# Shaping a minibinder against a DUF59 protein

The surface covered by this binder spans part of a helix, a strand and neighbouring loops, and it mixes charged side chains with hydrophobic ones. It belongs to a DUF59 domain-containing protein from a Gammaproteobacteria bacterium. All structures and binding effects described here are computed, and none has been measured.

Target sequence: MGGSAVVVSPETVRAAVGRVLDPHINVNLDEMGMVSDISIGKQGDVEVSIVFPCLGCPAYTMLKEQVRHQVSRVDGVKSVRVKVDWEGHWDRSQMSERAKLYAQQHGYRI

Starting binder, 88 residues: GLSYESFRGFRFELEDGFTLYFGIDKDYVNILVEDEFGDKALARVPKSKVPLRDINRFLNAKEPDEFLDAVNDFRQRYPGLMRFKRLR

Here is the predicted structure of the unmutated complex.
Amino acid sequence: MGGSAVVVSPETVRAAVGRVLDPHINVNLDEMGMVSDISIGKQGDVEVSIVFPCLGCPAYTMLKEQVRHQVSRVDGVKSVRVKVDWEGHWDRSQMSERAKLYAQQHGYRI
Amino acid sequence: GLSYESFRGFRFELEDGFTLYFGIDKDYVNILVEDEFGDKALARVPKSKVPLRDINRFLNAKEPDEFLDAVNDFRQRYPGLMRFKRLR
């Protein structure tokens, strides 16, 4: 029962973010290419940076809360910040090949 | 930073504590965004590269929705021109 620190795994945090789906396409945020950075502090403070395709996107609030929820459940995480990566640029080329195929098969493109 | 009063522009408060400042100076169209943590990013687009109809649309926007529509429409047509850079 010692109070030894649990090291937060970046891969585990990324997996947690990957459980959050884009509400329009039903593809997870990681496969959408929207996760630009995951920063983990020694105190268990996690910052997830997300690139959005538009300024003031309507889904922003919901996605932030879902990401915060999933990441906060990871062992060792003490706090979570979800930030918009304003310097990032999102386009379709950043989606995984699986995500592109899924979108094509379901007629998503606009 | 940029001052709203020193530009022909305005300030919009958005959801989740985001604030957007817009201004046009001598040479540039400027858009500054500030997140809920106080972190800022600036996009500066040479005025000569922005079509007059887009400049007019930015200037005539009365509500945040109108302004966001104008900016996002411009960014879609010219994806490389309006790039945000973090301020430090």

Each candidate is built from, and compared with, the baseline, meaning the best design so far.

## The basic patch and the leucine loop

Candidate 1 combines Phe37Met, Leu68Phe and Pro79Arg. The binder's loop residue Phe37 lies against target Arg81 and Lys83, its helical Leu68 meets target Leu55, and Pro79 grazes target His89. The candidate comes out far behind in the prediction. No reliable binding pose emerges, so contacts cannot show which change is responsible.

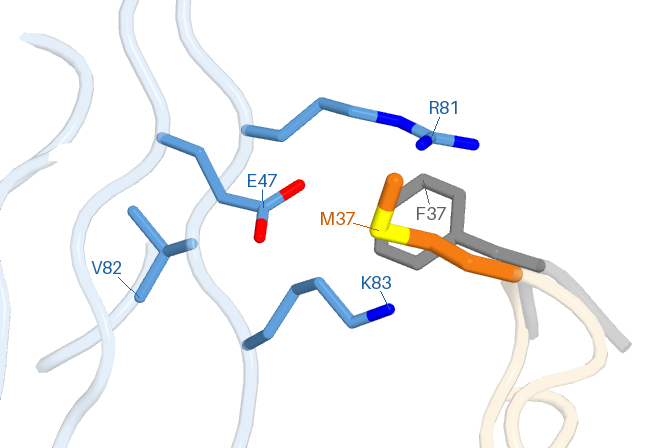
Phe37Met overlaid on the baseline pose near target Arg81 and Lys83, with the old side chain gray, the new one orange and target residues blue. Throughout, dashed lines are the polar contacts of just the one model drawn; a bond that most other predictions lack is treated as absent in the text.

Candidate 2 carries Glu36Ile, Phe37Leu and Leu68Met. Binder Glu36 forms a salt bridge with target Lys64, while the other two positions make the packing contacts just described. The prediction puts it far behind, with no dependable pose. Losing a charge pair and an aromatic ring from one loop may contribute.

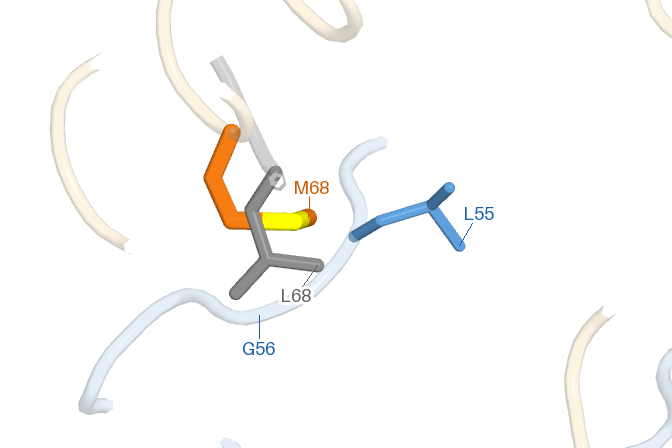
Leu68Met beside target Leu55 and Gly56.

Candidate 3 makes Phe18Leu, Phe37Val and Asp39Ala. Phe18, on the binder's second strand, contacts target Tyr60, Val84 and Trp86. Phe37 rests on target Arg81 and Lys83, and Asp39 pairs with that lysine. This candidate also falls far behind in the prediction and cannot be placed reliably. All three side chains shrink, plausibly giving up contacts without offering new ones.

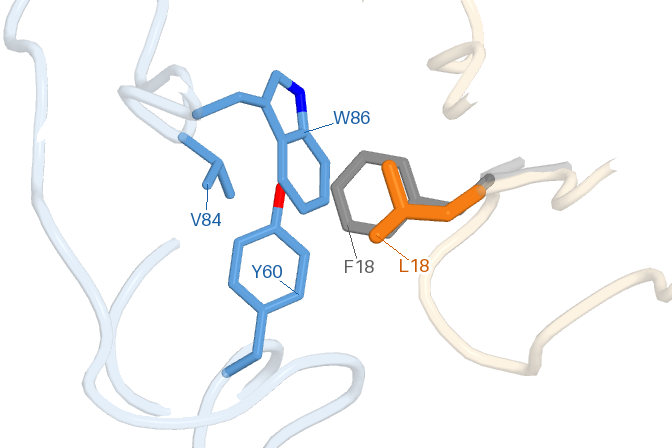
Phe18Leu overlaid on the baseline pose among target Tyr60, Val84 and Trp86.

Candidate 4 has a single change, Asn72Met, in the binder's second helix. The asparagine touches target Cys54 and Leu55 and hydrogen-bonds to the Leu55 backbone. In the prediction it comes out far behind, without a settled pose. Methionine lacks the amide group, which suggests that the hydrogen bond helps locate the binder.

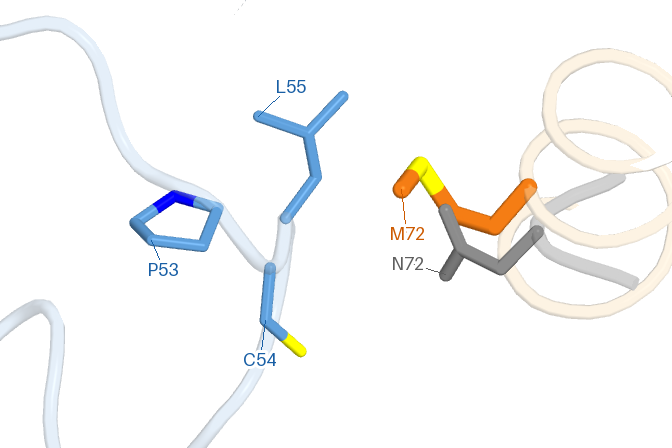
Asn72Met beside target Pro53, Cys54 and Leu55.

Candidate 5 joins Leu20Met, Asp39Trp and Leu68Asp. Both binder leucines contact target Leu55, and Asp39 pairs with target Lys83. It lands far behind in the prediction, and its pose is uncertain. A carboxylate beside a hydrophobic side chain and a lost salt bridge are both possible causes.

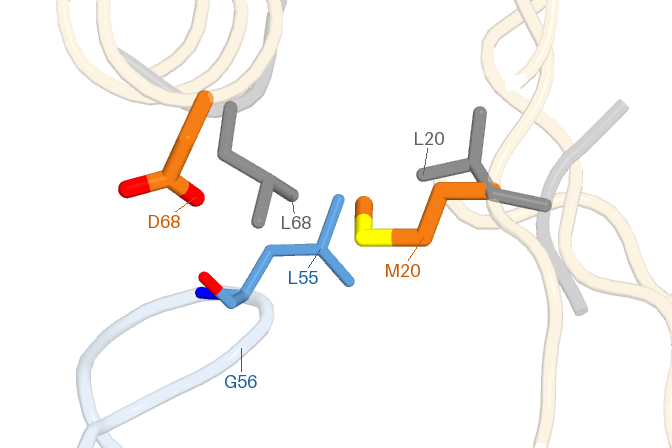
Leu68Asp and Leu20Met overlaid on the baseline pose near target Leu55 and Gly56.

## The periphery and the target's lysines

Candidate 6 introduces Lys49Arg at a binder loop position with no persistent target contact. It comes out level in the prediction. Arginine keeps the charge and likewise finds no steady partner, and the change is not kept.

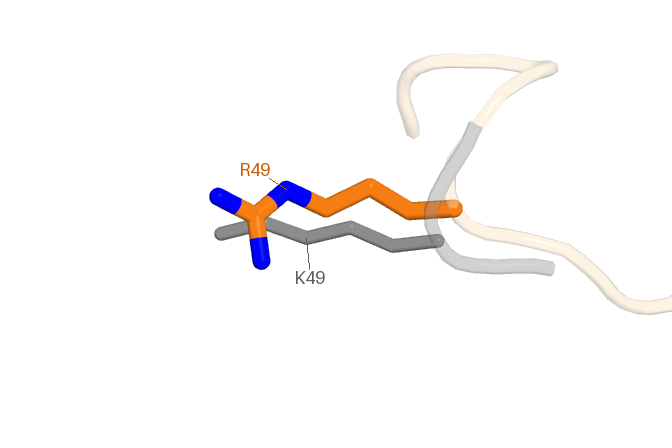
Lys49Arg, with no target residue near enough to draw.

Candidate 7 combines Phe18Leu, Glu36Lys and Asp39Leu. These replace the ring against target Tyr60, Val84 and Trp86 and the acids paired with target Lys64 and Lys83. The prediction leaves it far behind, with no trustworthy pose. Removing acids and adding a lysine probably suits this basic surface poorly.

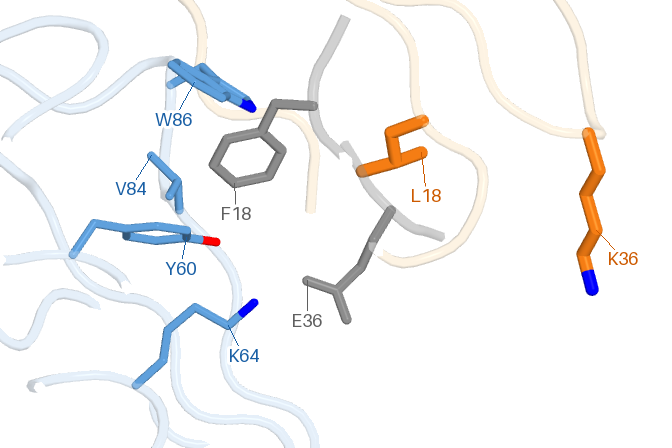
Phe18Leu and Glu36Lys overlaid on the baseline pose near target Tyr60, Lys64, Val84 and Trp86.

Candidate 8 makes Lys85Arg, where the binder's loop lysine only brushes target Glu87. The predicted result is level. Arginine makes the same marginal contact, and the starting design remains the baseline.

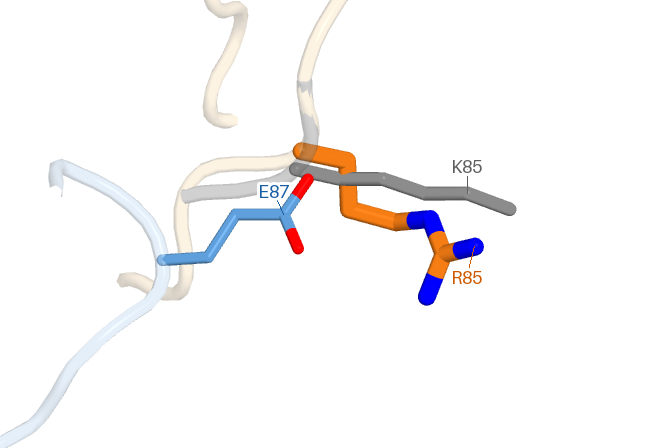
Lys85Arg beside target Glu87.

## The target's helix, strand and tryptophan

Candidate 9 carries Phe18Asp, Phe37Tyr and Leu68Thr. Phe18 contacts target Tyr60, Val84 and Trp86, Phe37 lies on target Arg81 and Lys83, and Leu68 meets target Leu55. It comes out ahead in the prediction, and all three changes enter the baseline.

Asp18 forms a salt bridge with target Lys64 and both touches and hydrogen-bonds to Trp86. Tyr37 keeps the ring's packing and adds hydrogen bonds to target Arg68 and the Val82 backbone, while Thr68 only skims Leu55 and Gly56. Elsewhere, binder Glu36 gains a salt bridge with Arg68, binder Asp16 trades target Tyr60 and Thr61 for Lys64, and binder Ala41 loses its packing against Trp86. The richer polar network probably outweighs the lost packing, although no single change can take the credit.

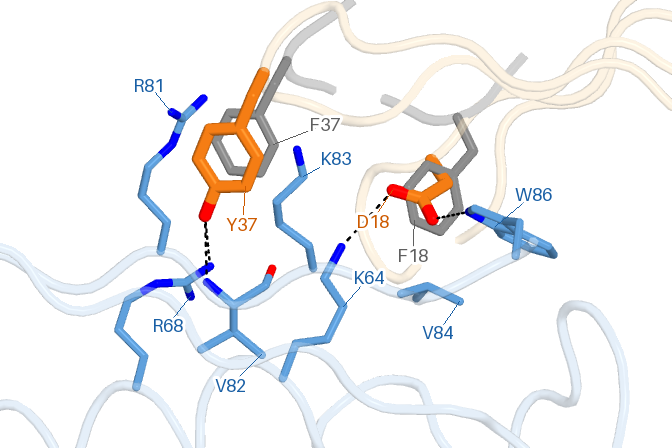
Phe37Tyr and Phe18Asp with target Lys64, Arg68, Arg81, Val82, Lys83 and Trp86.

Candidate 10 combines Leu14Ala, Glu15Asp and Tyr37Trp. Binder Leu14 grazes target Gly56 and Trp86, Glu15 rests on target Thr61, and Tyr37 links the target's helix and strand. The prediction places it far behind. Trp37 still lies along the strand but makes neither of tyrosine's hydrogen bonds. Ala14 and Asp15 make little or no contact, and binder Glu36 loses its salt bridges. The missing hydroxyl and the shortened side chains may all contribute.

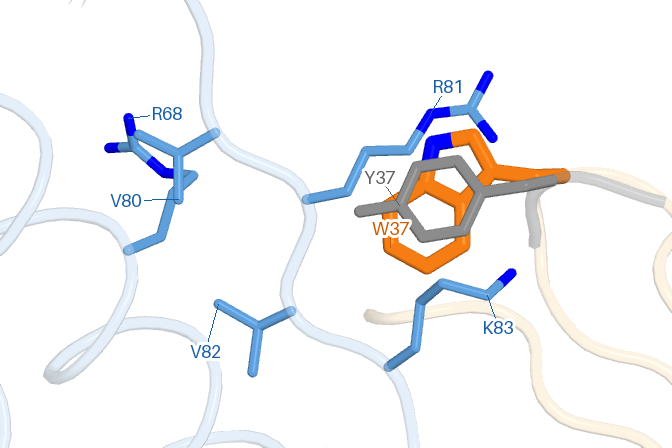
Tyr37Trp near target Arg68, Arg81, Val82 and Lys83.

Candidate 11 makes Ala41Phe on the binder's fourth strand, where alanine scarcely reaches target Trp86. This one comes out ahead in the prediction and becomes the baseline. Phe41 presses against target Trp86 and Glu87, and binder Leu14 and Leu20 now also pack against Trp86. Binder Arg75 takes over from Val71 against target Leu55, while binder Arg86 loses its packing on Glu87. The ring appears to fill spare room and help enclose the tryptophan.

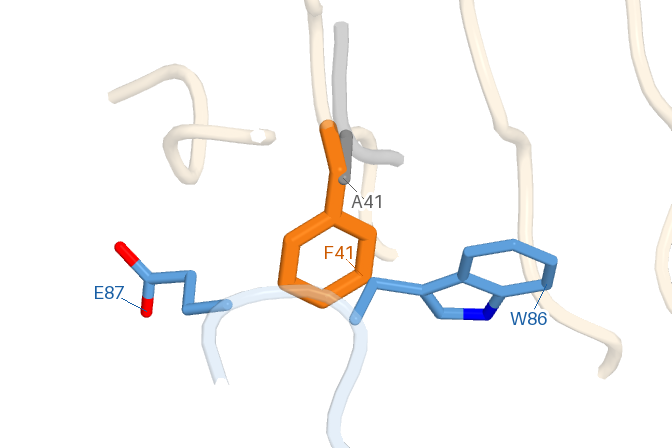
Ala41Phe beside target Trp86 and Glu87.

Candidate 12 makes Leu14Phe on the binder's first strand, where leucine now contacts target Trp86. It ends up far behind in the prediction. Phe14 meets target Gly56 instead, and Trp86 loses its hydrogen bond from binder Asp18 and its contact with Leu20. The larger side chain seems to disturb the fit around the tryptophan.

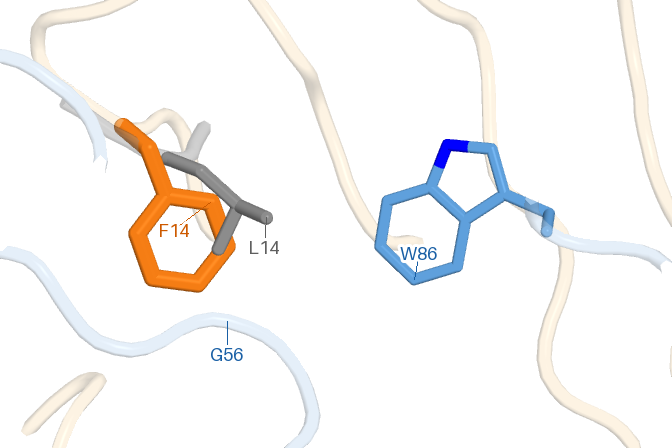
Leu14Phe near target Gly56 and Trp86.

## The binder's second helix and contact loops

Candidate 13 joins Val71Lys, Phe84Tyr and Lys85Arg. Binder Val71 and Lys85 lightly touch target Leu55 and Glu87, respectively, and Phe84 lies against target Trp86. The prediction has it far behind. Lys71 gains a hydrogen bond to the Leu55 backbone, and the other two keep their contacts. However, binder Asp18 loses its salt bridge with Lys64, Tyr37 its bond to Arg68, and Thr68 its packing on Leu55. These indirect losses may outweigh the gain, but which change causes them is unclear.

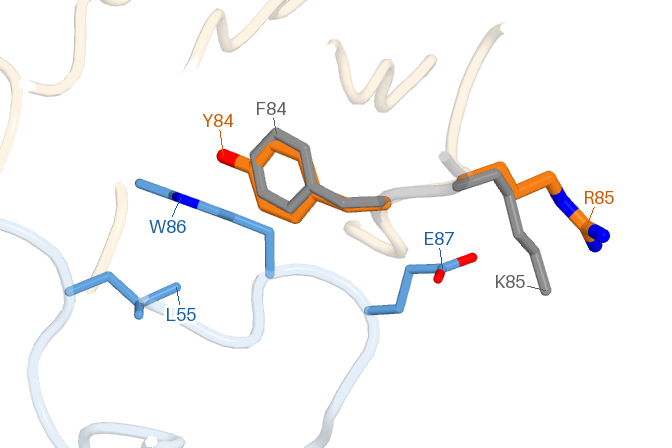
Phe84Tyr and Lys85Arg with target Leu55, Trp86 and Glu87.

Candidate 14 introduces Asn72Leu, replacing the amide that touches target Cys54 and Leu55 and bonds to the latter's backbone. It comes out behind in the prediction. The pose shifts, Leu72 contacts target Cys54 and Trp86, and binder Asp18 loses its hydrogen bond to Trp86. As with methionine, hydrophobic bulk seems a poor substitute for a directional bond.

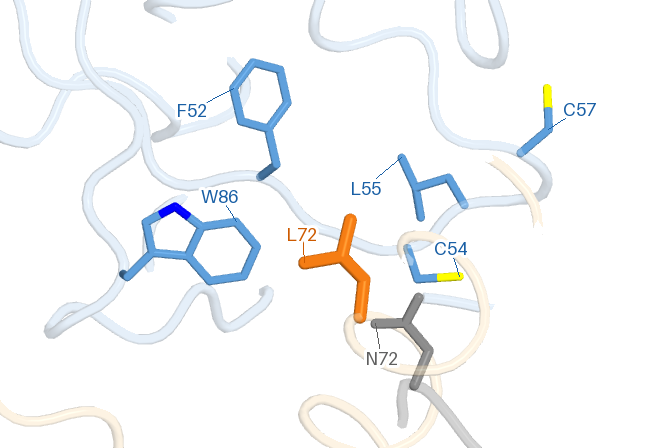
Asn72Leu near target Cys54, Leu55 and Trp86.

Candidate 15 makes Glu36Gln, neutralizing the binder acid paired with target Lys64 and Arg68. It finishes level in the prediction and is not kept. Gln36 hydrogen-bonds to Lys64, while binder Tyr37 loses its bond to Arg68. A neutral polar side chain apparently suffices here.

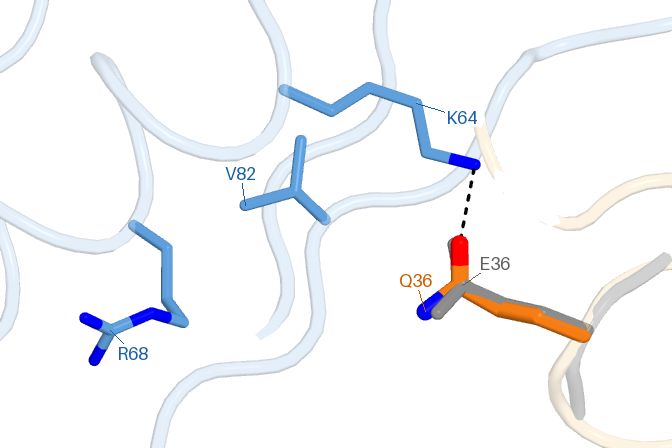
Glu36Gln with target Lys64, Arg68 and Val82.

Candidate 16 combines Glu15Lys, Glu36Arg and Tyr37Lys. Glu15 touches target Thr61, Glu36 pairs with target Lys64 and Arg68, and Tyr37 spans Arg68 and the target's strand. The candidate comes out far behind in the prediction. Lys15 hardly reaches Thr61, Arg36 has no steady partner, and Lys37 sits against the like-charged target Arg81. Binder Asp16 and Asp18 also lose interactions with Lys64. Charge repulsion is a likely explanation.

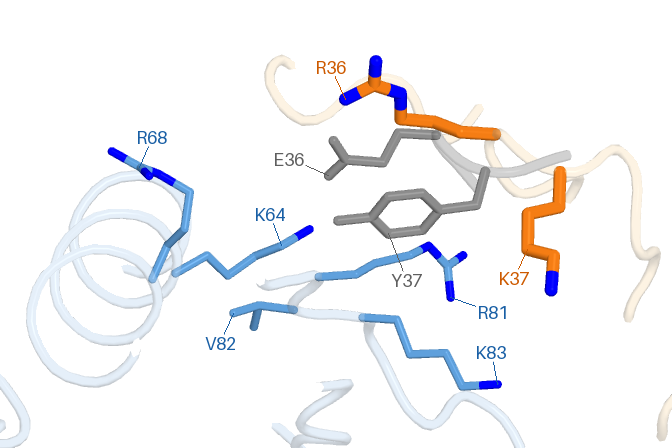
Tyr37Lys and Glu36Arg near target Lys64, Arg68, Arg81 and Lys83.

## The whole interface

The best design is candidate 11, which carries Phe18Asp, Phe37Tyr, Ala41Phe and Leu68Thr. It comes out far ahead of the start in the prediction, and its interface is modelled with confidence.

Final sequence: GLSYESFRGFRFELEDGDTLYFGIDKDYVNILVEDEYGDKFLARVPKSKVPLRDINRFLNAKEPDEFTDAVNDFRQRYPGLMRFKRLR

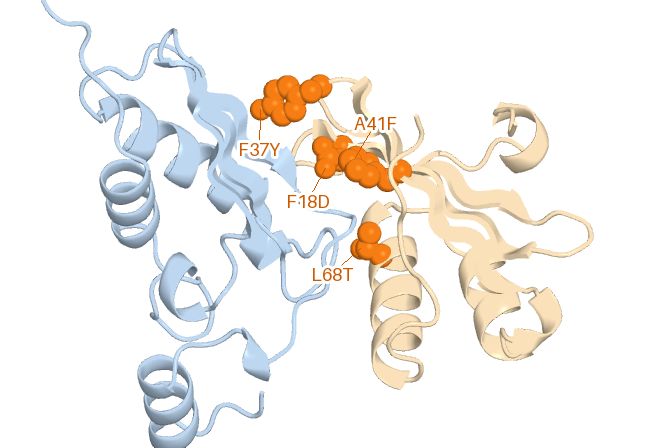
The final complex, with the target pale blue, the binder pale orange and side chains that differ from the start as orange spheres.

The predictions favor a binder that surrounds target Trp86 with hydrophobic side chains: Leu14, Leu20, Val33, Phe41 and Phe84. Size matters by position, since phenylalanine helps at 41 and hurts at 14.

They also favor acidic or polar partners for the basic patch. Binder Asp16, Asp18 and Glu36 face target Lys64, with glutamine tolerated at 36, while binder Asp35 and Asp39 face target Lys83. At position 37, tyrosine offers both a ring for packing and a hydroxyl for hydrogen bonding. Against target Leu55, the preferred arrangement is Asn72 bonded to the backbone, flanked by Thr68 and Arg75.

The predictions argue against hydrophobic replacements for Asn72, and against combinations that remove Asp39 or put positive charge at binder positions 36 and 37.